# Antibody changes at the helical face of a RimP-domain protein

An arginine projects from a helix near the start of the target sequence, where the heavy and light chains of the starting antibody Fv both met it. The target was the ribosome maturation factor RimP C-terminal domain-containing protein from Aneurinibacillus migulanus.

Target sequence: MGFKKAHMNRMSSVFQSHIGKNVKIKTKDRKIHEGYIEKIDNENVYVAVPRTKKAEKKIKTNGNRFRRRHFTSTVVPLTSIGAFWLD

Starting Fv: VH: EVQLLESGGGVVQPGGSLRLSCAASGFTFSSFIMNWVRQAPGRGLEWVSAISGSGGKTYYADSVKGRFTISRDNSKNTLYLQMNSLRAEDTAVYYCAKDFFNNGDDDGFGPFDYWGQGTLVTVSS VL: DIVMTQSPLSLPVTPGEPASISCRSSQSLETFFGMDYFDWYLQKPGQSPQLLIYLAHIRVSGVPDRFSGSGSGTDFTLKISRVEAEDVGVYYCMQSLQAPLTFGQGTRLEIK

Co-folded model of the target and the binder:
């Protein structure tokens, strides 16, 4: 199964226009990446994800976004994305 | 500020012709697919035609294929719809609509983020 | 052609209360990357249509957050959490997966 260039362009455009906004990405292997969109290039979106260790009780609060100064940049290939939600 | 301004509507008899124009500004016109969408009085929306950024690919609804010709002049930032062999059922407000995504000549249509004010075409005896 | 079916076609609402509009497509609008090529428009009285939501759930910049879109595949919903007078008009769903692009019949939202 191939993918259309227009489809990839749409996803890239959406992420580009939402740099700095919160995103939740579910990859096709069902992993979840939730954080802020840092940047995007032709192949990847870069998500600033709160460091999972000492996020304290925020890990227990699924309804709230974590507001932390310590973020890890996570690279998510655009082709790996199965679904995403923007805030 | 993106602006789309349609013109060329009017009253014609069945079998007649009209040419609609849409003047575009506020964006890189040649980078976007452009569309015509119509709305008959008191009715819903119907997509009519689309043209690629370069003008090399054109698409038509079956109801207008063979009678309408979409074109663009990228040096004038203008979209056109040549309407021939007009029928009563072509009576509608015709909107110029810009594709939201910058797909240029790639496959992919809609959605439409900017619409003109529309120009009325009335086909009656 | 992909047929888009909206319900209800007429929706009287009391100001401040929620509203919900459904749209069903005759075939799945989901693409390879899980994006649904499905959009919502509002046509206010005497105006041209305006895009509210694209890719089923993404609000256009400037659209109030009381509007939300959801659904996937063939079933989609637009919700307005608290209807205001400026929300009056006809709401159209549209599929943007393939030509011919097709719209639902429209849902007329009115304040009662």
């Amino acid at each position: 199964m191939g993918f259309k260039k227009a489809h990839m362009n749409r996803m890239s455009s959406v992420f580009q226009s939402h740099i700095g906004k919160n995103v939740k990405i579910k990859t096709k292997d069902r992993k979840i990446h939730e954080g802020y969109i840092e940047k995007i290039d032709n192949e990847n979106v870069y998500v600033a994800v709160p460091r999972t260790k000492k996020a304290e009780k925020k890990i227990k609060t699924n309804g709230n976004r974590f507001r932390r100064r310590h973020f890890t940049s996570t690279v998510v290939p655009l082709t790996s994305i199965g679904a995403f939600w923007l805030d | 500020e993106v602006q789309l301004l349609e013109s060329g509507g009017g009253v014609v008899q069945p079998g007649g012709s009209l040419r609609l124009s849409c003047a575009a500004s506020g964006f890189t016109f040649s980078s976007f697919i452009m569309n015509w969408v119509r709305q008959a009085p008191g009715r819903g929306l119907e997509w009519v035609s689309a043209i690629s950024g370069s003008g090399g690919k054109t698409y038509y609804a079956d109801s207008v294929k063979g009678r309408f010709t979409i074109s663009r002049d990228n040096s004038k930032n203008t979209l056109y719809l040549q309407m021939n062999s007009l029928r009563a059922e072509d009576t509608a407000v015709y909107y110029c609509a810009k594709d939201f995504f910058n797909n240029g000549d790639d496959d992919g249509f809609g959605p439409f983020d900017y619409w003109g004010q529309g120009t009325l075409v009335t086909v009656s005896s | 052609d992909i047929v888009m079916t909206q319900s209800p076609l007429s929706l009287p609402v009391t100001p401040g209360e929620p509203a919900s509009i459904s749209c069903r497509s005759s075939q799945s609008l989901e693409t390879f990357f899980g994006m649904d090529y499905f959009d919502w428009y509002l046509q206010k009285p005497g105006q041209s249509p305006q895009l509210l939501i694209y890719l089923a759930h993404i609000r256009v910049s400037g659209v109030p957050d009381r509007f939300s879109g959801s659904g996937s595949g063939t079933d989609f919903t637009l919700k307005i959490s608290r209807v205001e007078a400026e929300d009056v008009g006809v709401y159209y769903c549209m599929q943007s997966l393939q030509a011919p692009l097709t719209f639902g019949q429209g849902t007329r939202l009115e304040i009662k």

All structures and binding effects were predicted computationally, not measured. Numbering is sequential along each chain, and residues without a heavy-chain or light-chain label belong to the target. Each design was compared with the parent sequence, the best one up to that point.

Initially, heavy-chain CDR-H3 lay against target Asn9, Arg10, Ser13 and Val14. Light-chain CDR-L1 covered the surface around His7 and Met11, while CDR-L2 reached Val14 and the strand from Phe84 to Leu86.

## The loops around target His7 and Arg10

Predicted binding improved with light-chain Y37F. The tyrosine had rested against target His7 and Arg10 and hydrogen-bonded to His7. Phenylalanine gave up the bond but kept the packing, suggesting that the ring mattered more than the hydroxyl in this background. This design became the parent sequence.

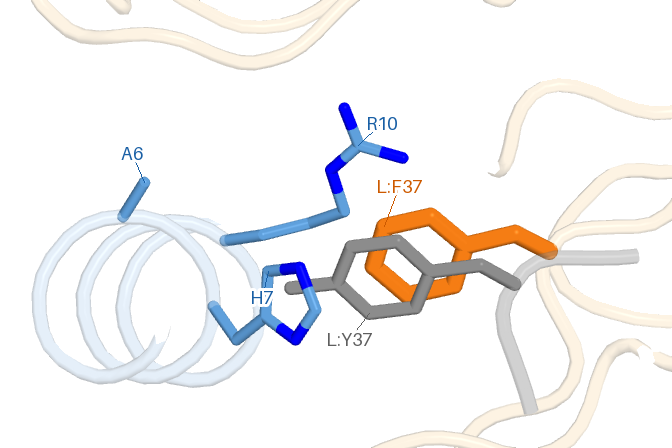
Light-chain Y37F is shown with the old side chain in gray, the new one in orange, and target Ala6, His7 and Arg10 in blue. In every panel, a dashed line is a polar contact in that particular model; the discussion ignores those that don't recur across predictions.

With heavy-chain N102T, binding was expected to be far poorer, and the change was discarded. This CDR-H3 asparagine had initially made a backbone hydrogen bond to target Asn9 but had no persistent contact in the parent sequence. The variant could not be placed reliably on the target, and the contacts did not explain why.

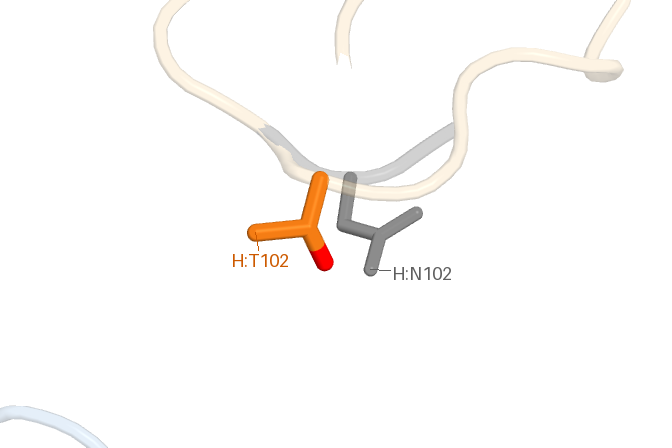
Heavy-chain N102T is shown, with no target residue near enough to draw.

For heavy-chain F109W, the computed verdict was severe impairment. This CDR-H3 phenylalanine had hydrogen-bonded through its backbone to target Arg10, whereas the tryptophan variant gave no dependable complex. The larger indole may have disturbed the loop shape that presented this backbone. Phenylalanine was retained.

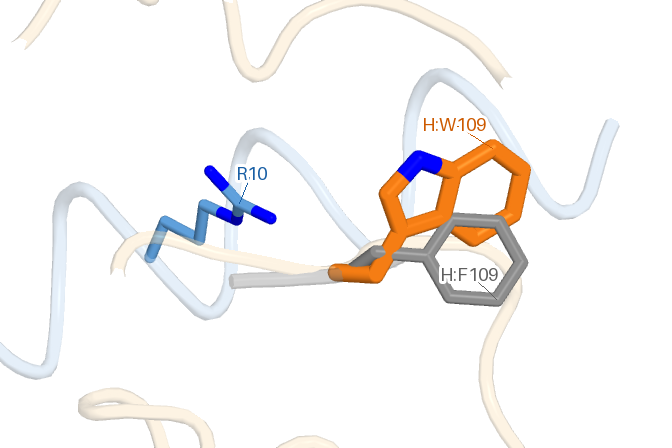
Heavy-chain F109W appears beside target Arg10.

Modelled binding improved greatly with heavy-chain N103G + light-chain D36Q. The CDR-H3 asparagine had only grazed target Arg10, and glycine made no lasting contact, nor did either residue at the CDR-L1 position. Elsewhere, light-chain Phe33 gained packing against Lys4, and light-chain Ile58 lost its packing against Val14. The benefit was probably indirect, perhaps through glycine's backbone freedom or the removal of a charge, and could not be assigned to either change. Both were carried forward.

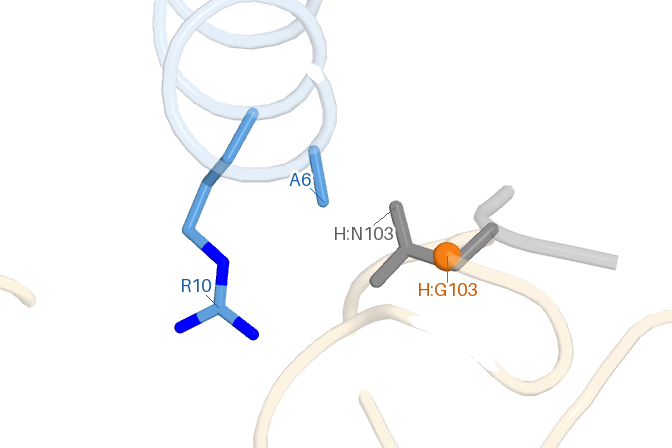
Heavy-chain N103G is drawn with target Ala6 and Arg10.

## Aromatic contacts along the helix

Binding was predicted to be poorer with heavy-chain D106S + light-chain F32G + light-chain Y54F. Light-chain Phe32 in CDR-L1 had covered target Phe3, Lys4 and His7; glycine merely brushed His7, and neighboring light-chain Phe33 lost Lys4. The framework change Y54F reduced faint contacts with Val14, Ser17 and His18 to Val14 alone, while the CDR-H3 serine skimmed Ala6 as aspartate had. Loss of the CDR-L1 ring was a plausible cause, though it was not isolated. The parent sequence stood.

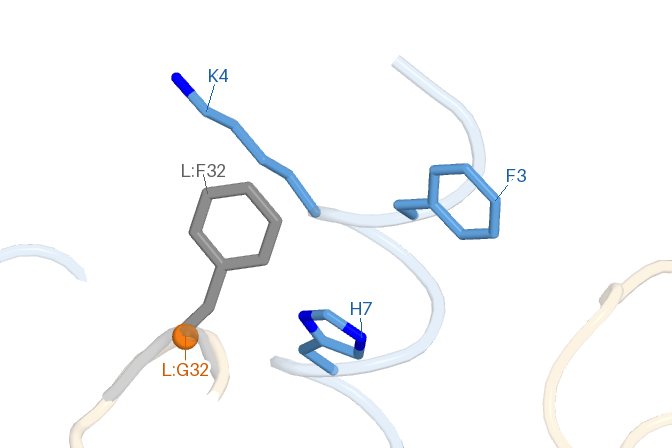
Light-chain F32G is shown near target Phe3, Lys4 and His7.

Introducing heavy-chain F101N brought a large predicted impairment, and it was not kept. This CDR-H3 ring had lain across target Arg10, Ser13 and Val14, and without it the binding arrangement was uncertain. A small polar amide was probably a poor substitute against valine and the aliphatic stem of arginine.

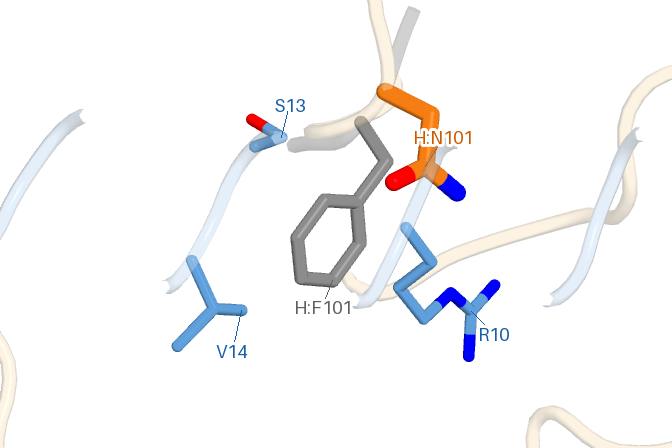
Heavy-chain F101N faces target Arg10, Ser13 and Val14.

Computed binding worsened sharply with heavy-chain F101Y + light-chain F33M. The first change added a hydroxyl to the ring over target Arg10, Ser13 and Val14. The second put a flexible thioether in place of a CDR-L1 ring nestled among Lys4, His7, Met8, Met11 and Ile81. No trustworthy complex emerged, and either change could have upset the fit. Both phenylalanines stayed.

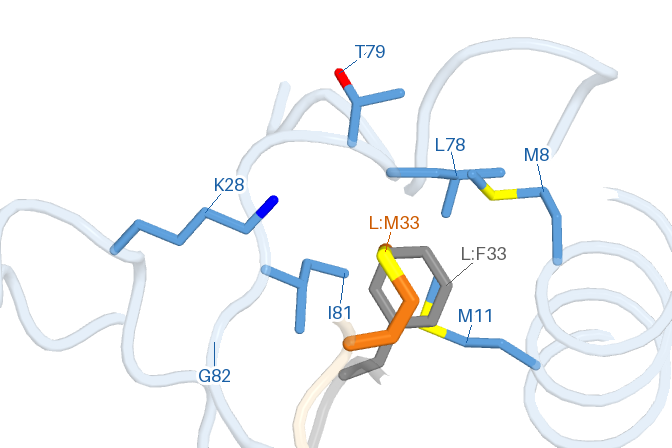
Light-chain F33M is drawn among target residues including Met8, Met11, Leu78 and Ile81.

With heavy-chain F101W + heavy-chain G108R + light-chain Y54Q, binding was expected to be much poorer. Tryptophan preserved the contacts with target Arg10, Ser13 and Val14, and the new CDR-H3 arginine reached Phe3 and Ala6 where glycine had just brushed Arg10. Glutamine traded the framework tyrosine's faint contacts for a slight touch on Arg10. However, Arg10 lost its hydrogen bond to the heavy-chain Gly110 backbone and its packing with light-chain Met35, which may have outweighed the added surface. The design was dropped.

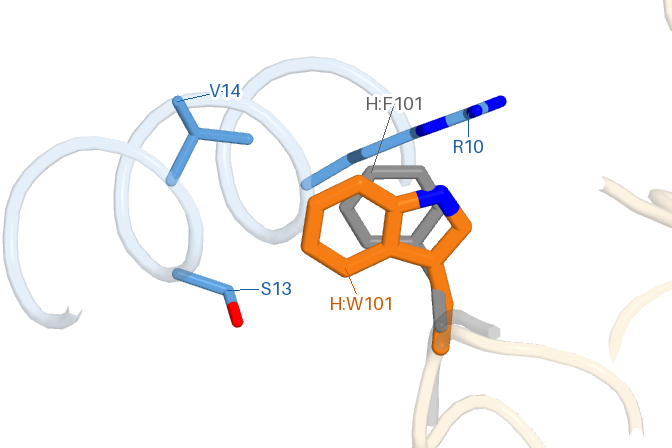
Heavy-chain F101W appears with target Arg10, Ser13 and Val14.

## CDR-H3, CDR-L1 and the strand beside CDR-L2

The predicted verdict on heavy-chain D107N + heavy-chain F109M + light-chain F33P was severe impairment. In the parent sequence, heavy-chain Asp107 formed a salt bridge with target Arg10, which heavy-chain Phe109 now touched only lightly. Asparagine removed the bridging charge, methionine replaced a ring, and proline took away the CDR-L1 aromatic surface against Met8, Met11 and Ile81 while restricting the backbone. The variant had no well-defined placement, so these effects could not be separated. None of the changes was kept.

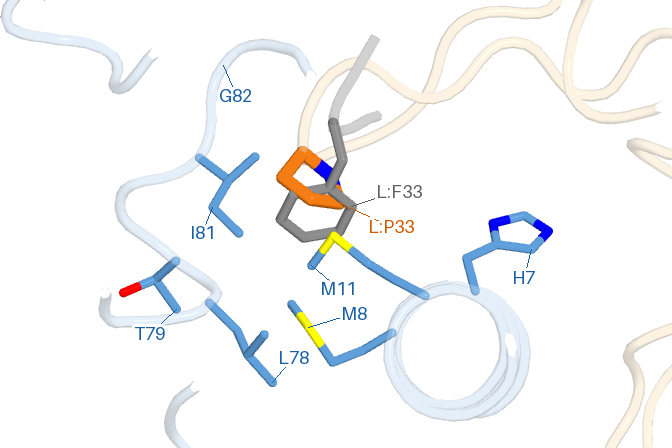
Light-chain F33P is shown with nearby target residues including His7, Met8, Met11 and Ile81.

Modelled binding worsened greatly with heavy-chain F109Q + light-chain I58Y + light-chain R59P. In CDR-L2, the isoleucine had leaned on target Leu86 and the arginine had just reached Asp87, while the heavy-chain phenylalanine had grazed Arg10. The new contacts could not be established. A bulky ring followed by proline may have distorted CDR-L2, although the loss of the CDR-H3 ring could also have been responsible. The parent sequence was unchanged.

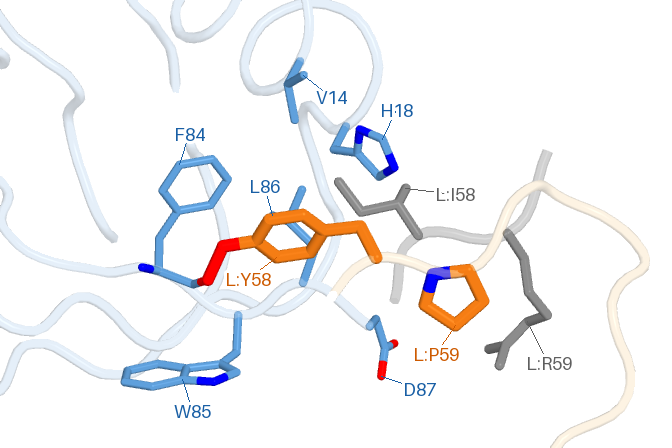
Light-chain I58Y + R59P is drawn with target Val14, His18 and Phe84 through Asp87.

Binding was expected to be poorer with heavy-chain D106F + P111G, both in CDR-H3. Phenylalanine settled against target Ala6, which aspartate had scarcely reached, and glycine stayed at the fringe of Arg10 as proline had. The backbone hydrogen bond from heavy-chain Gly110 to Arg10 disappeared, possibly because the adjacent proline had stiffened that segment. Neither change was adopted.

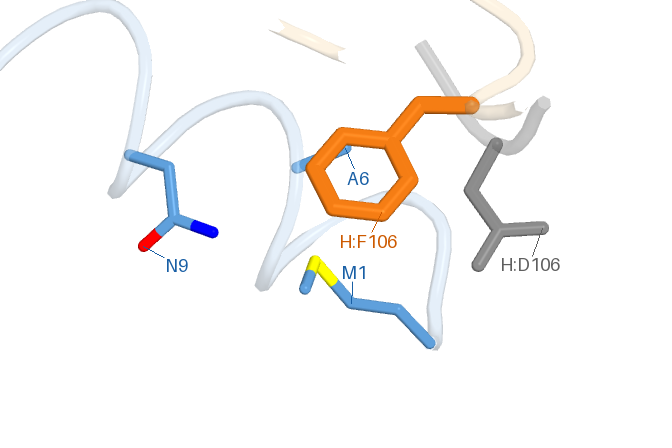
Heavy-chain D106F appears near target Met1, Ala6 and Asn9.

## Side chains flanking target Ala6, His7 and Arg10

Introducing heavy-chain F101L + light-chain F37L impaired predicted binding. The heavy-chain leucine only brushed target Arg10, giving up the ring's coverage of Ser13 and Val14. The light-chain leucine held His7 but no longer packed against Arg10. Hydrophobic character alone thus seemed insufficient, perhaps because flat rings fitted along the arginine better than branched chains did. Both rings were retained.

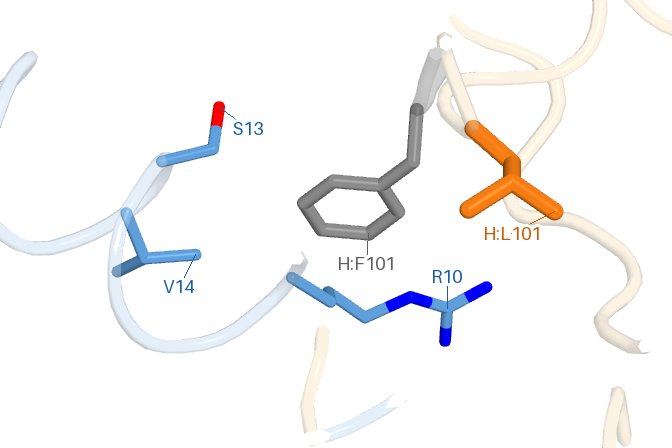
Heavy-chain F101L is shown opposite target Arg10, Ser13 and Val14.

Computed binding fell steeply with heavy-chain D106K + D107F, and the pair was rejected. Lysine replaced an aspartate at the edge of target Ala6, and phenylalanine removed the carboxylate that paired with Arg10. The resulting complex was too uncertain to interpret, but a more positive loop lacking that salt bridge was plausibly ill suited to an arginine-bearing surface.

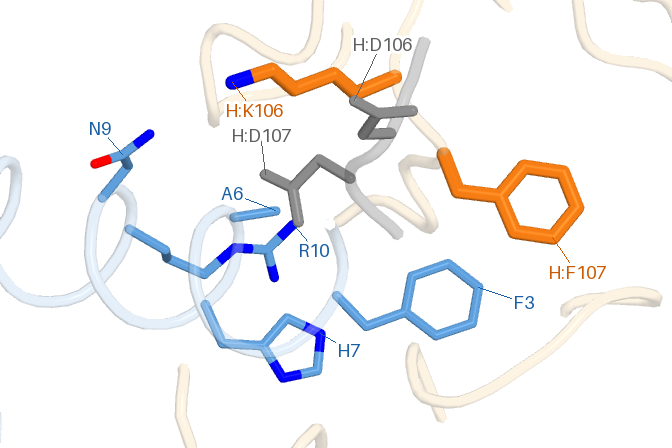
Heavy-chain D106K + D107F is overlaid on the earlier design's pose, with target Phe3, Ala6, His7, Asn9 and Arg10.

With heavy-chain D106N + light-chain F37W, binding was predicted to be far poorer. Asparagine neutralized a residue in marginal contact with target Ala6, and tryptophan enlarged the ring against His7 and Arg10. Crowding at that central position was one possible cause, but no reliable arrangement was available to show it. The parent sequence remained in place.

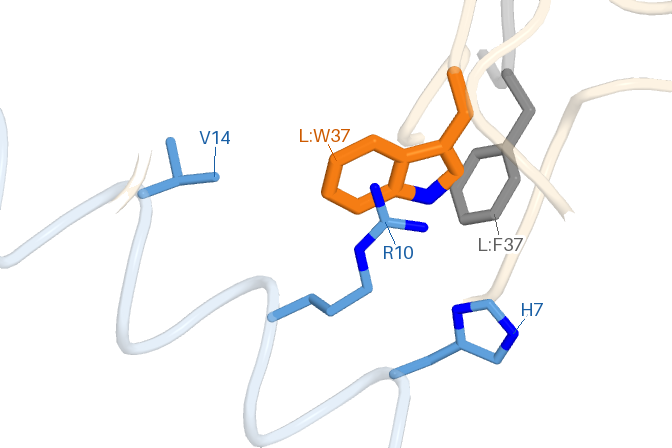
Light-chain F37W is drawn with target His7, Arg10 and Val14.

For light-chain F37W alone, the computed verdict was a large impairment. Tryptophan still lay against target His7 and Arg10, but light-chain Met35 lost its packing with both, and light-chain Phe33 lost Lys4. Arg10 gained a salt bridge to heavy-chain Asp99 and a hydrogen bond to the heavy-chain Gly108 backbone, while heavy-chain Asp106 closed onto Ala6. These gains apparently did not offset the disturbance of CDR-L1. The change was discarded, and could by itself have accounted for the preceding result.

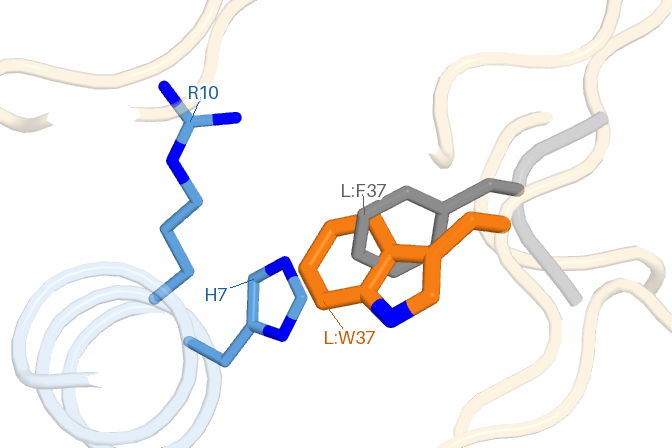
Light-chain F37W appears beside target His7 and Arg10.

Predicted binding worsened with heavy-chain F101Y + heavy-chain D106S + light-chain F33Y. The heavy-chain tyrosine kept target Arg10 and Val14 but lost Ser13, and serine gave up the faint contact with Ala6. The light-chain tyrosine kept His7, Met8, Met11 and Ile81 but lost Lys4. The added hydroxyls may have shifted closely fitted rings, although no change was tested alone. None was carried forward.

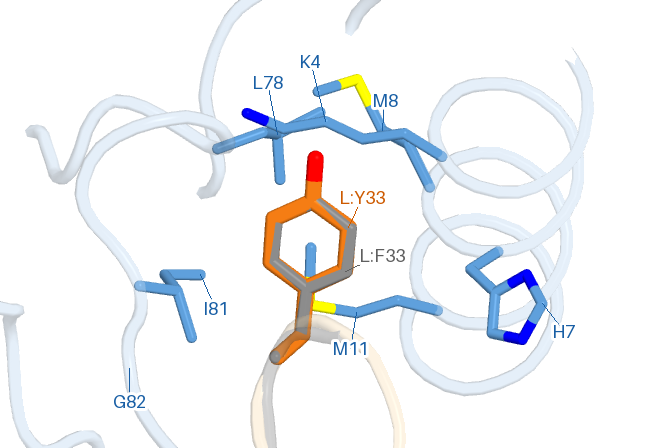
Light-chain F33Y is shown among target residues including Lys4, His7, Met8, Met11 and Ile81.

With heavy-chain G108L + light-chain T31K + light-chain F37Y, binding was expected to be better. Where glycine had only skimmed target Arg10, leucine packed against Ala6, His7 and Arg10 and made a backbone hydrogen bond to Arg10. In CDR-L1, lysine rested on His7 as threonine had, and the restored tyrosine regained its hydrogen bond to His7 while keeping the ring contacts. Heavy-chain Asp106 gained packing with Ala6 and light-chain Ile58 with Val14, whereas light-chain Met35 lost Arg10. Leucine's added nonpolar surface offered a plausible explanation, but the credit belonged to the combination, which was kept.

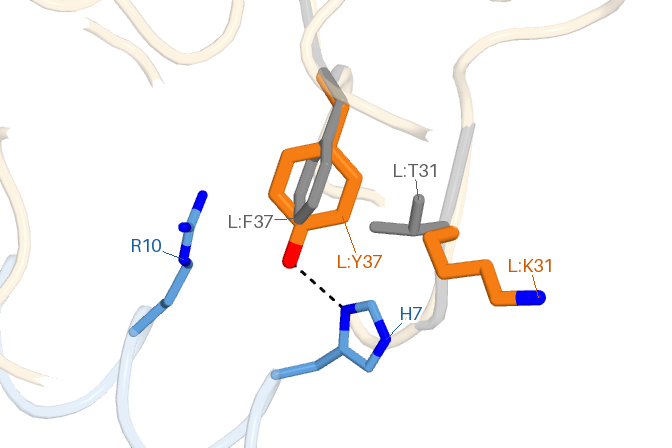
Light-chain T31K + F37Y is drawn with target His7 and Arg10.

## The assembled interface

That design was the best overall and was predicted to bind far better than the starting Fv. It carried heavy-chain N103G + G108L and light-chain T31K + D36Q, with light-chain position 37 back at tyrosine.

Final Fv: VH: EVQLLESGGGVVQPGGSLRLSCAASGFTFSSFIMNWVRQAPGRGLEWVSAISGSGGKTYYADSVKGRFTISRDNSKNTLYLQMNSLRAEDTAVYYCAKDFFNGGDDDLFGPFDYWGQGTLVTVSS VL: DIVMTQSPLSLPVTPGEPASISCRSSQSLEKFFGMQYFDWYLQKPGQSPQLLIYLAHIRVSGVPDRFSGSGSGTDFTLKISRVEAEDVGVYYCMQSLQAPLTFGQGTRLEIK

Its interface was modelled with confidence. Beyond the helix, light-chain Gly34 formed a backbone-to-backbone hydrogen bond with target Gly82. Light-chain His57 lay against Trp85 and Leu86 and hydrogen-bonded to the Leu86 backbone, and light-chain Arg59 formed a salt bridge with Asp87.

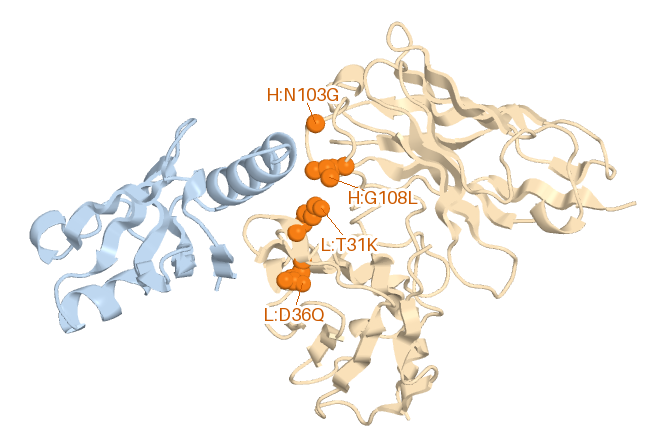
The whole final complex is shown with the target in pale blue, the Fv in pale orange and side chains that differ from the start as orange spheres.

The predictions favored a binder that enclosed target His7 and Arg10 with closely fitted rings and backbone hydrogen bonds. That meant phenylalanine at heavy-chain 101, phenylalanine or tyrosine at light-chain 37, and a CDR-H3 backbone directed toward Arg10 at heavy-chain 108 and 110. Light-chain Phe32, Phe33 and Met35 supplied nonpolar cover for target Phe3, Met8, Met11, Ile81 and Phe84, while CDR-L2 held the end of the strand. Glycine at heavy-chain 103 and leucine at heavy-chain 108 were supported only together with their accompanying light-chain changes.

The clearest predicted liabilities were tryptophan at light-chain 37 or heavy-chain 109, asparagine at heavy-chain 101 and threonine at heavy-chain 102. Combinations that removed the CDR-L1 rings, the heavy-chain Asp107 carboxylate or heavy-chain Pro111 were also disfavored. Overall, the predictions favored added packing when it left the central rings and the backbone grip on Arg10 intact.